The binder covers a surface of heat shock protein 15, from Pseudomonadota, where a leucine-rich strand runs through a loop into a short helix.

Target sequence: MAPRPDTTPAEPAGAVRADVWLWAARFFKTRSLAKRAIAGGKVGVNGGPCKPARMLHAGDRLEVSRGEERFEIEVLLLAEQRGPASVAQTLYRESAESRAAREAARQQRRLAGAVPAPSSRPDKHARRELMRLKERN

Starting nanobody (VHH): QLQLVESGGGLVQAGGSLRLSCTASGSTYNMGWFRQGPGKEREFVAVIRYSGGSTYYVDSVKGRFTISRDNAKNTLYLQMNSLKSEDTAVYYCAAQAPGSKIALGYWGKGTRVTVSS

Residues are numbered sequentially along each chain, not by an antibody scheme, and all substitutions are in the binder. The structures and effects on binding are computed estimates, plausible but unmeasured.

## Positions 27 and 102

When serine 27 to tryptophan and isoleucine 102 to threonine are introduced, the predicted complex is about as tight as before. Trp27 keeps the contact with target Pro9 and adds Pro5, while Thr102 lies against target Gln81 as isoleucine does. The starting design remains the baseline.

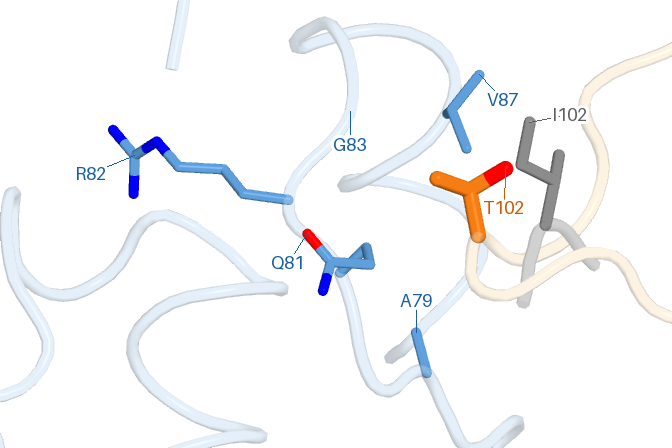
Isoleucine 102 to threonine, with the old side chain gray, the new one orange, and target residues including Gln81 blue. Only one of the repeated predictions is pictured each time, with dashes for its possible hydrogen bonds; only those that persist from model to model count as bonds in the text.

## Positions 54, 55 and 56

For predicted binding, the combination of serine 54 to threonine, threonine 55 to aspartate and tyrosine 56 to lysine is highly beneficial. Tyr56 rests on target Leu76 and Arg93; Lys56 keeps Leu76 and hydrogen-bonds to the target backbone at Gln89 and Tyr92. The backbone of Asp55 gains a hydrogen bond to target Arg93, whereas Thr54 only grazes the surface. Lysine's flexible chain and terminal amine suit backbone carbonyls, although its share of the gain is not isolated. All three substitutions enter the baseline.

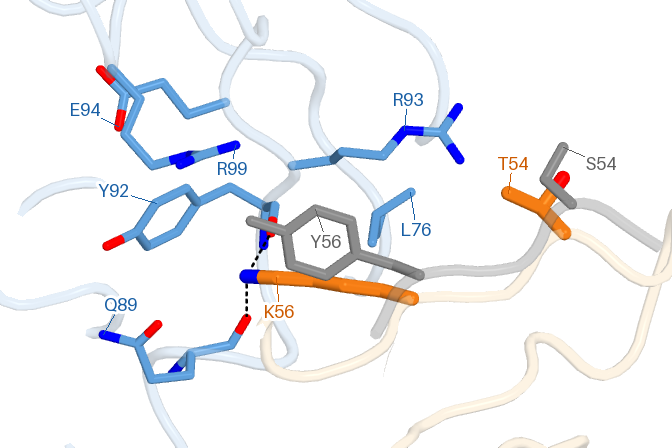
Tyrosine 56 to lysine and serine 54 to threonine, near target Leu76, Gln89, Tyr92 and Arg93.

## Position 30

Versus the baseline, the variant with asparagine 30 to methionine is predicted to bind far worse. Asn30 contacts target Leu77, and methionine reaches Leu76 as well, but binder Arg49 loses its contact with that same Leu77. The longer side chain may crowd its neighbour.

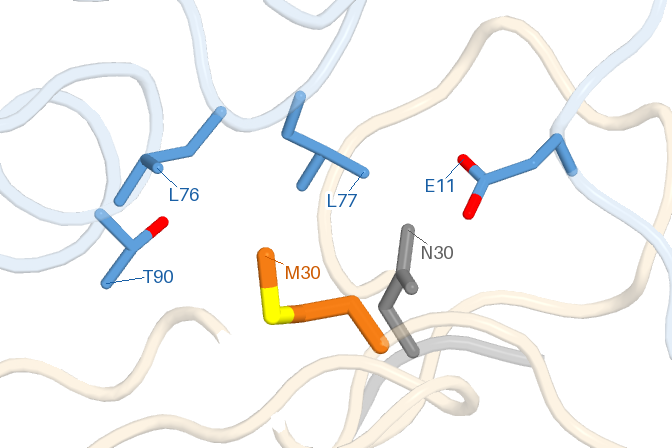
Asparagine 30 to methionine, beside target Leu76 and Leu77.

## Position 102

Consider isoleucine 102 to histidine, which leaves modelled binding about the same. Either side chain sits against target Gln81, and although binder Lys101 gains a main-chain hydrogen bond with that residue, the baseline stands.

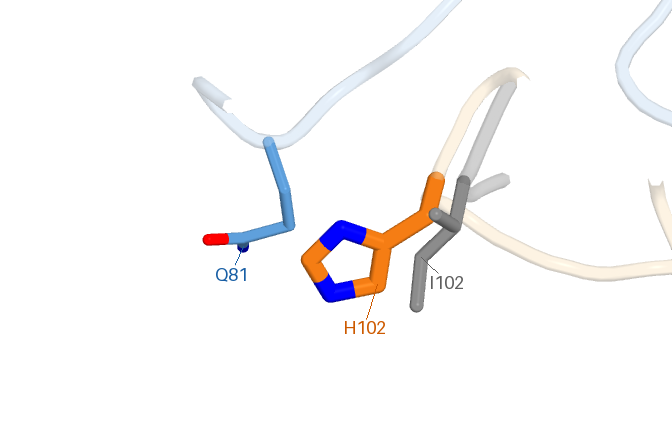
Isoleucine 102 to histidine, beside target Gln81.

## Position 103

With alanine 103 to methionine, predicted binding weakens. Alanine only brushes a largely hydrophobic patch, whereas methionine presses against target Leu77, Val87 and Leu91. The chemistry matches, so the difficulty may be a shortage of room. Alanine is retained.

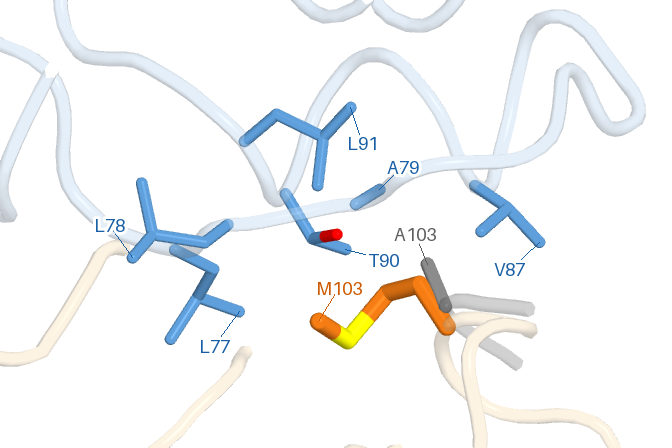
Alanine 103 to methionine, among target Leu77, Val87 and Leu91.

## Positions 49 and 56

If we introduce arginine 49 to isoleucine and lysine 56 to tyrosine, we can expect much looser binding. Arg49 spans target Leu76 and Leu77, but isoleucine reaches only the latter. Tyr56 keeps target Leu76 without lysine's hydrogen bonds, the binder shifts, and its Asp55 loses the bond to target Arg93. Both long, basic side chains may matter, and both stay.

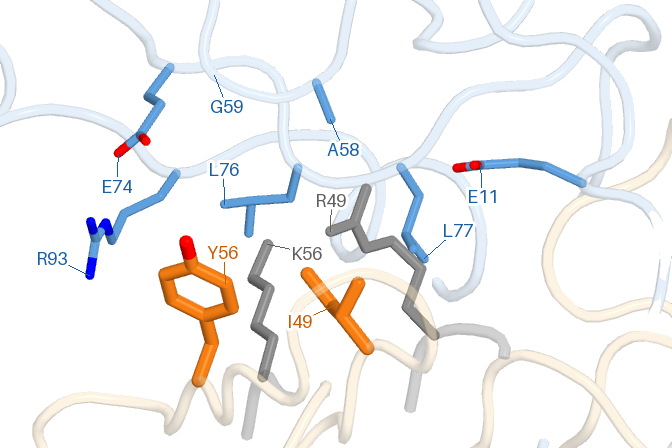
Lysine 56 to tyrosine and arginine 49 to isoleucine, with target Leu76, Leu77 and Arg93.

## Positions 29 and 102

When tyrosine 29 to arginine and isoleucine 102 to histidine are introduced, the modelled complex is tighter. Tyr29 contacts target Glu11 and Pro12, while Arg29 lies against Ala10. His102 again meets target Gln81, with which binder Lys101 again gains a backbone bond. Since histidine alone is neutral, the gain probably comes from arginine or from the pairing. Both join the baseline.

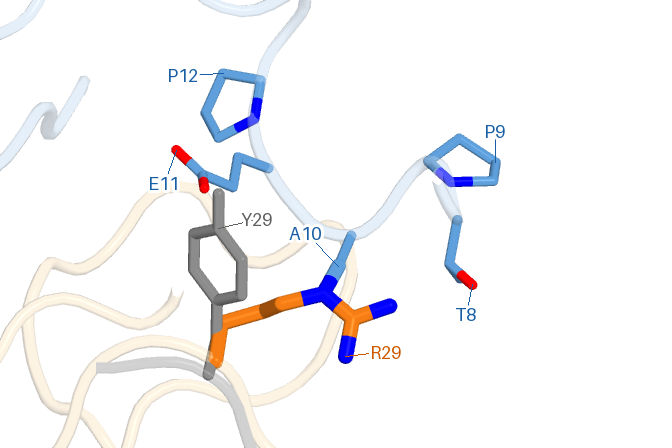
Tyrosine 29 to arginine, alongside target Ala10, Glu11 and Pro12.

## Positions 99 and 101

For computed binding, glycine 99 to glutamate with lysine 101 to glycine is strongly detrimental. Glu99 loses glycine's backbone hydrogen bond with target Ala10. Gly101 preserves the backbone bonds to target Glu80 and Gln81 but has no side chain to lay against Glu80. Making this loop more negative near an acidic residue may add to the cost, and neither substitution is kept.

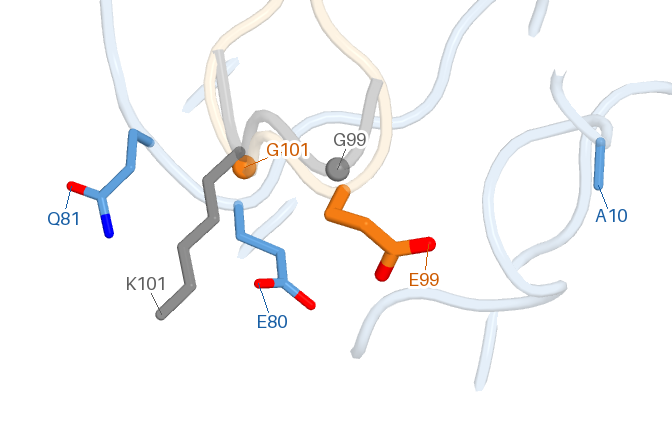
Lysine 101 to glycine and glycine 99 to glutamate, with target Ala10, Glu80 and Gln81.

## Position 96

Against the baseline, glutamine 96 to tryptophan gives far worse predicted binding. Glutamine lies just within reach of target Pro12 and Leu78. An indole ring may not fit there, but the variant cannot be placed reliably on the target, so this remains conjecture.

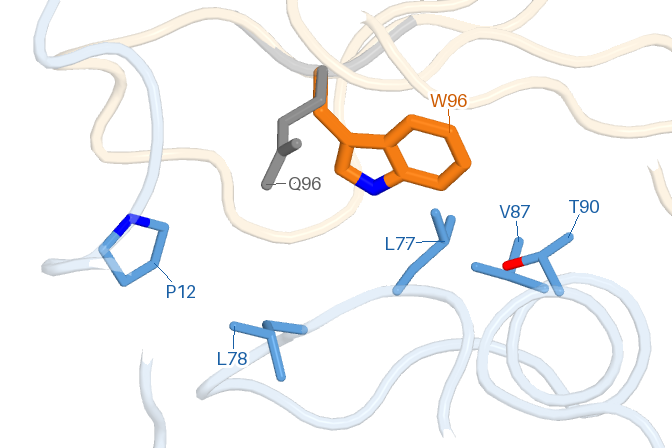
Glutamine 96 to tryptophan, overlaid on the baseline pose near target Pro12, Leu77 and Leu78.

## Positions 29, 56 and 99

Consider arginine 29 to tyrosine, lysine 56 to serine and glycine 99 to leucine, which together greatly worsen predicted binding. Tyr29 contacts target Pro12 instead of Ala10, and Leu99 touches that alanine without glycine's hydrogen bond. The short Ser56 bonds to target Glu74 rather than Gln89 and Tyr92. The binder shifts, taking its Phe34 off target Ser86 and Val87. Lost backbone anchoring is a plausible cause, and the baseline is unchanged.

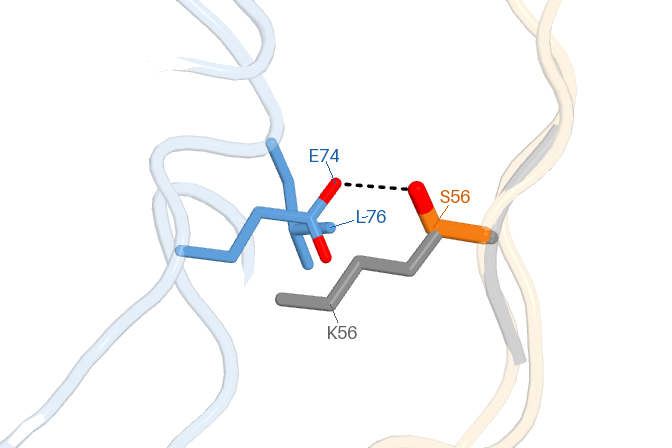
Lysine 56 to serine near target Glu74 and Leu76, with the old binder superimposed on the new pose.

## Position 104

With leucine 104 to histidine, modelled binding weakens sharply. Leucine rests against target Thr90; histidine hydrogen-bonds to it and contacts Val87. The new bond may not repay the cost of taking a polar ring out of water, and leucine stays.

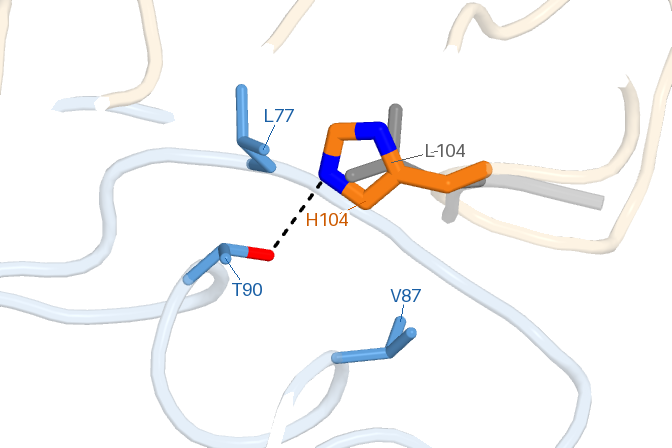
Leucine 104 to histidine, near target Leu77, Val87 and Thr90.

## Position 52

If we change glycine 52 to aspartate, the prediction is tighter binding. Neither residue makes a consistent contact with the target, although binder Arg49 now reaches target Ala58. The contacts do not clearly explain the gain, which might arise from an effect on loop shape. Asp52 enters the baseline.

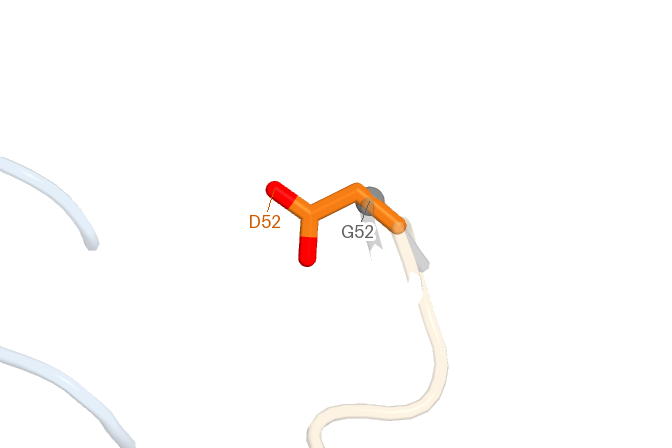
Glycine 52 to aspartate, with no target residue near enough to draw.

## Positions 49 and 54

When arginine 49 to isoleucine and threonine 54 to serine are introduced, the predicted complex is weaker. Ile49 retains target Leu77 but loses arginine's contacts with Ala58 and Leu76, including a hydrogen bond to the Leu76 backbone that an aliphatic side chain cannot make. Ser54, lacking threonine's methyl group, also leaves target Leu76. Either loss could contribute, and the pair is set aside.

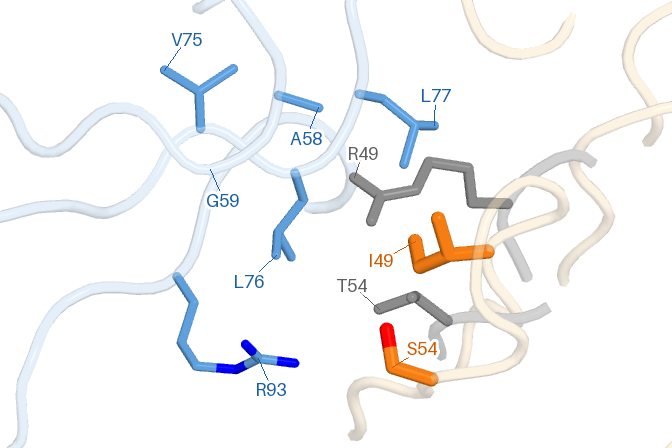
Arginine 49 to isoleucine and threonine 54 to serine, with target Ala58, Leu76 and Leu77.

## Positions 29 and 103

For predicted binding, arginine 29 to leucine with alanine 103 to arginine is severely detrimental. In this baseline Arg29 has no persistent target contact, while Ala103 skims target residues including Leu78, Val87 and Leu91. A large charged group probably suits that patch poorly, but no reliable arrangement emerges for the variant, and the two effects cannot be separated.

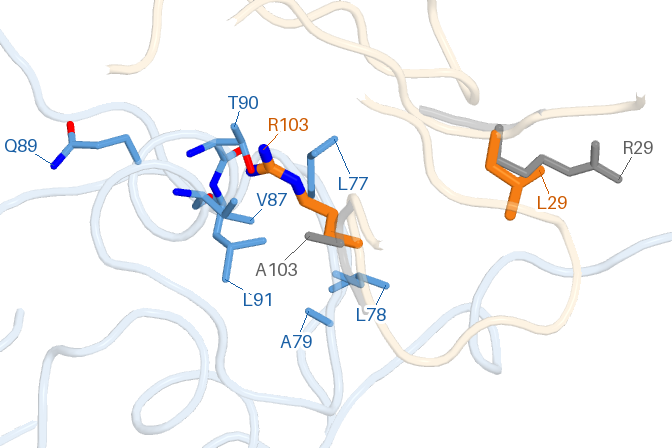
Alanine 103 to arginine and arginine 29 to leucine, overlaid on the baseline pose with target Leu78, Val87 and Leu91.

## Position 55

Versus the baseline, the variant with aspartate 55 to threonine is expected to bind about equally well. The backbone hydrogen bond to target Arg93 gives way to a glancing contact, suggesting that neither this bond nor the negative charge is essential. Asp55 remains.

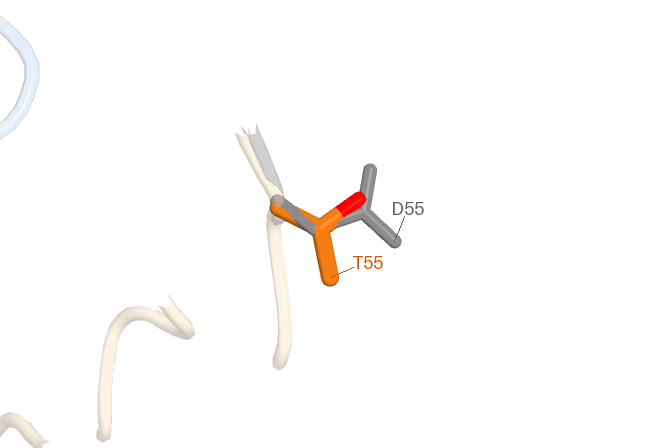
Aspartate 55 to threonine, with no target residue close enough to appear.

## Positions 29, 30 and 47

Consider arginine 29 to leucine, asparagine 30 to methionine and valine 47 to isoleucine, which make computed binding much worse. Position 29 still lacks a stable contact, and positions 30 and 47 still meet target Leu77 and Thr90, respectively. Despite new contacts from binder Gln96 and Ala103, its Arg49 loses target Ala58 and Leu77, and its Thr54 loses target Leu76. The disturbance of Arg49 echoes that seen with Met30 alone, making methionine a likely contributor.

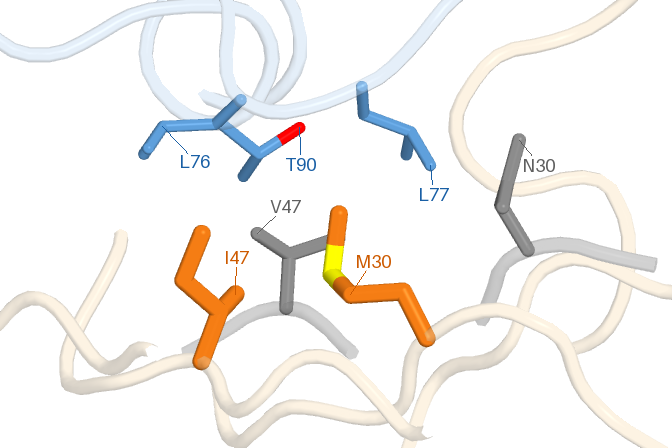
Valine 47 to isoleucine and asparagine 30 to methionine, with target Leu76, Leu77 and Thr90.

## The resulting interface

The best design combines tyrosine 29 to arginine, glycine 52 to aspartate, serine 54 to threonine, threonine 55 to aspartate, tyrosine 56 to lysine and isoleucine 102 to histidine. Its interface is modelled with confidence, and it is predicted to bind far better than the starting nanobody.

Final sequence: QLQLVESGGGLVQAGGSLRLSCTASGSTRNMGWFRQGPGKEREFVAVIRYSDGTDKYVDSVKGRFTISRDNAKNTLYLQMNSLKSEDTAVYYCAAQAPGSKHALGYWGKGTRVTVSS

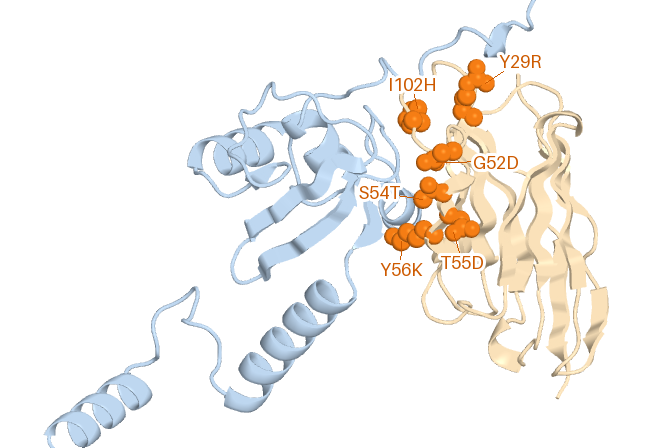
The whole final complex, with the target pale blue, the binder pale orange and side chains that differ from the start as orange spheres.

The predictions favor long, basic side chains that lie across the target's strand leucines and hydrogen-bond to its backbone: binder Arg49 bonds to target Leu76, and binder Lys56 to target Gln89 and Tyr92. Binder Lys101 pairs its main chain with target Glu80 and Gln81. The binder's nonpolar Phe34, Phe44, Val47 and Trp107 cover the target helix around Val87 and Thr90, and its Asp59 forms a salt bridge with target Arg99, though none of these is varied alone.

Elsewhere in the binder, the predictions favor a compact asparagine at 30, a small alanine at 103 and a nonpolar leucine at 104, together with Asp52 and Arg29, whose apparent benefits lack a clear explanation in the contacts. Positions 55 and 102 tolerate some change. The substitutions to avoid are those adding bulk at 30, 96 or 103, placing a polar ring at 104, or replacing Gly99 and Lys101 together. On this surface, extra hydrophobic contact appears to count for less than preserving the fit around the target's backbone.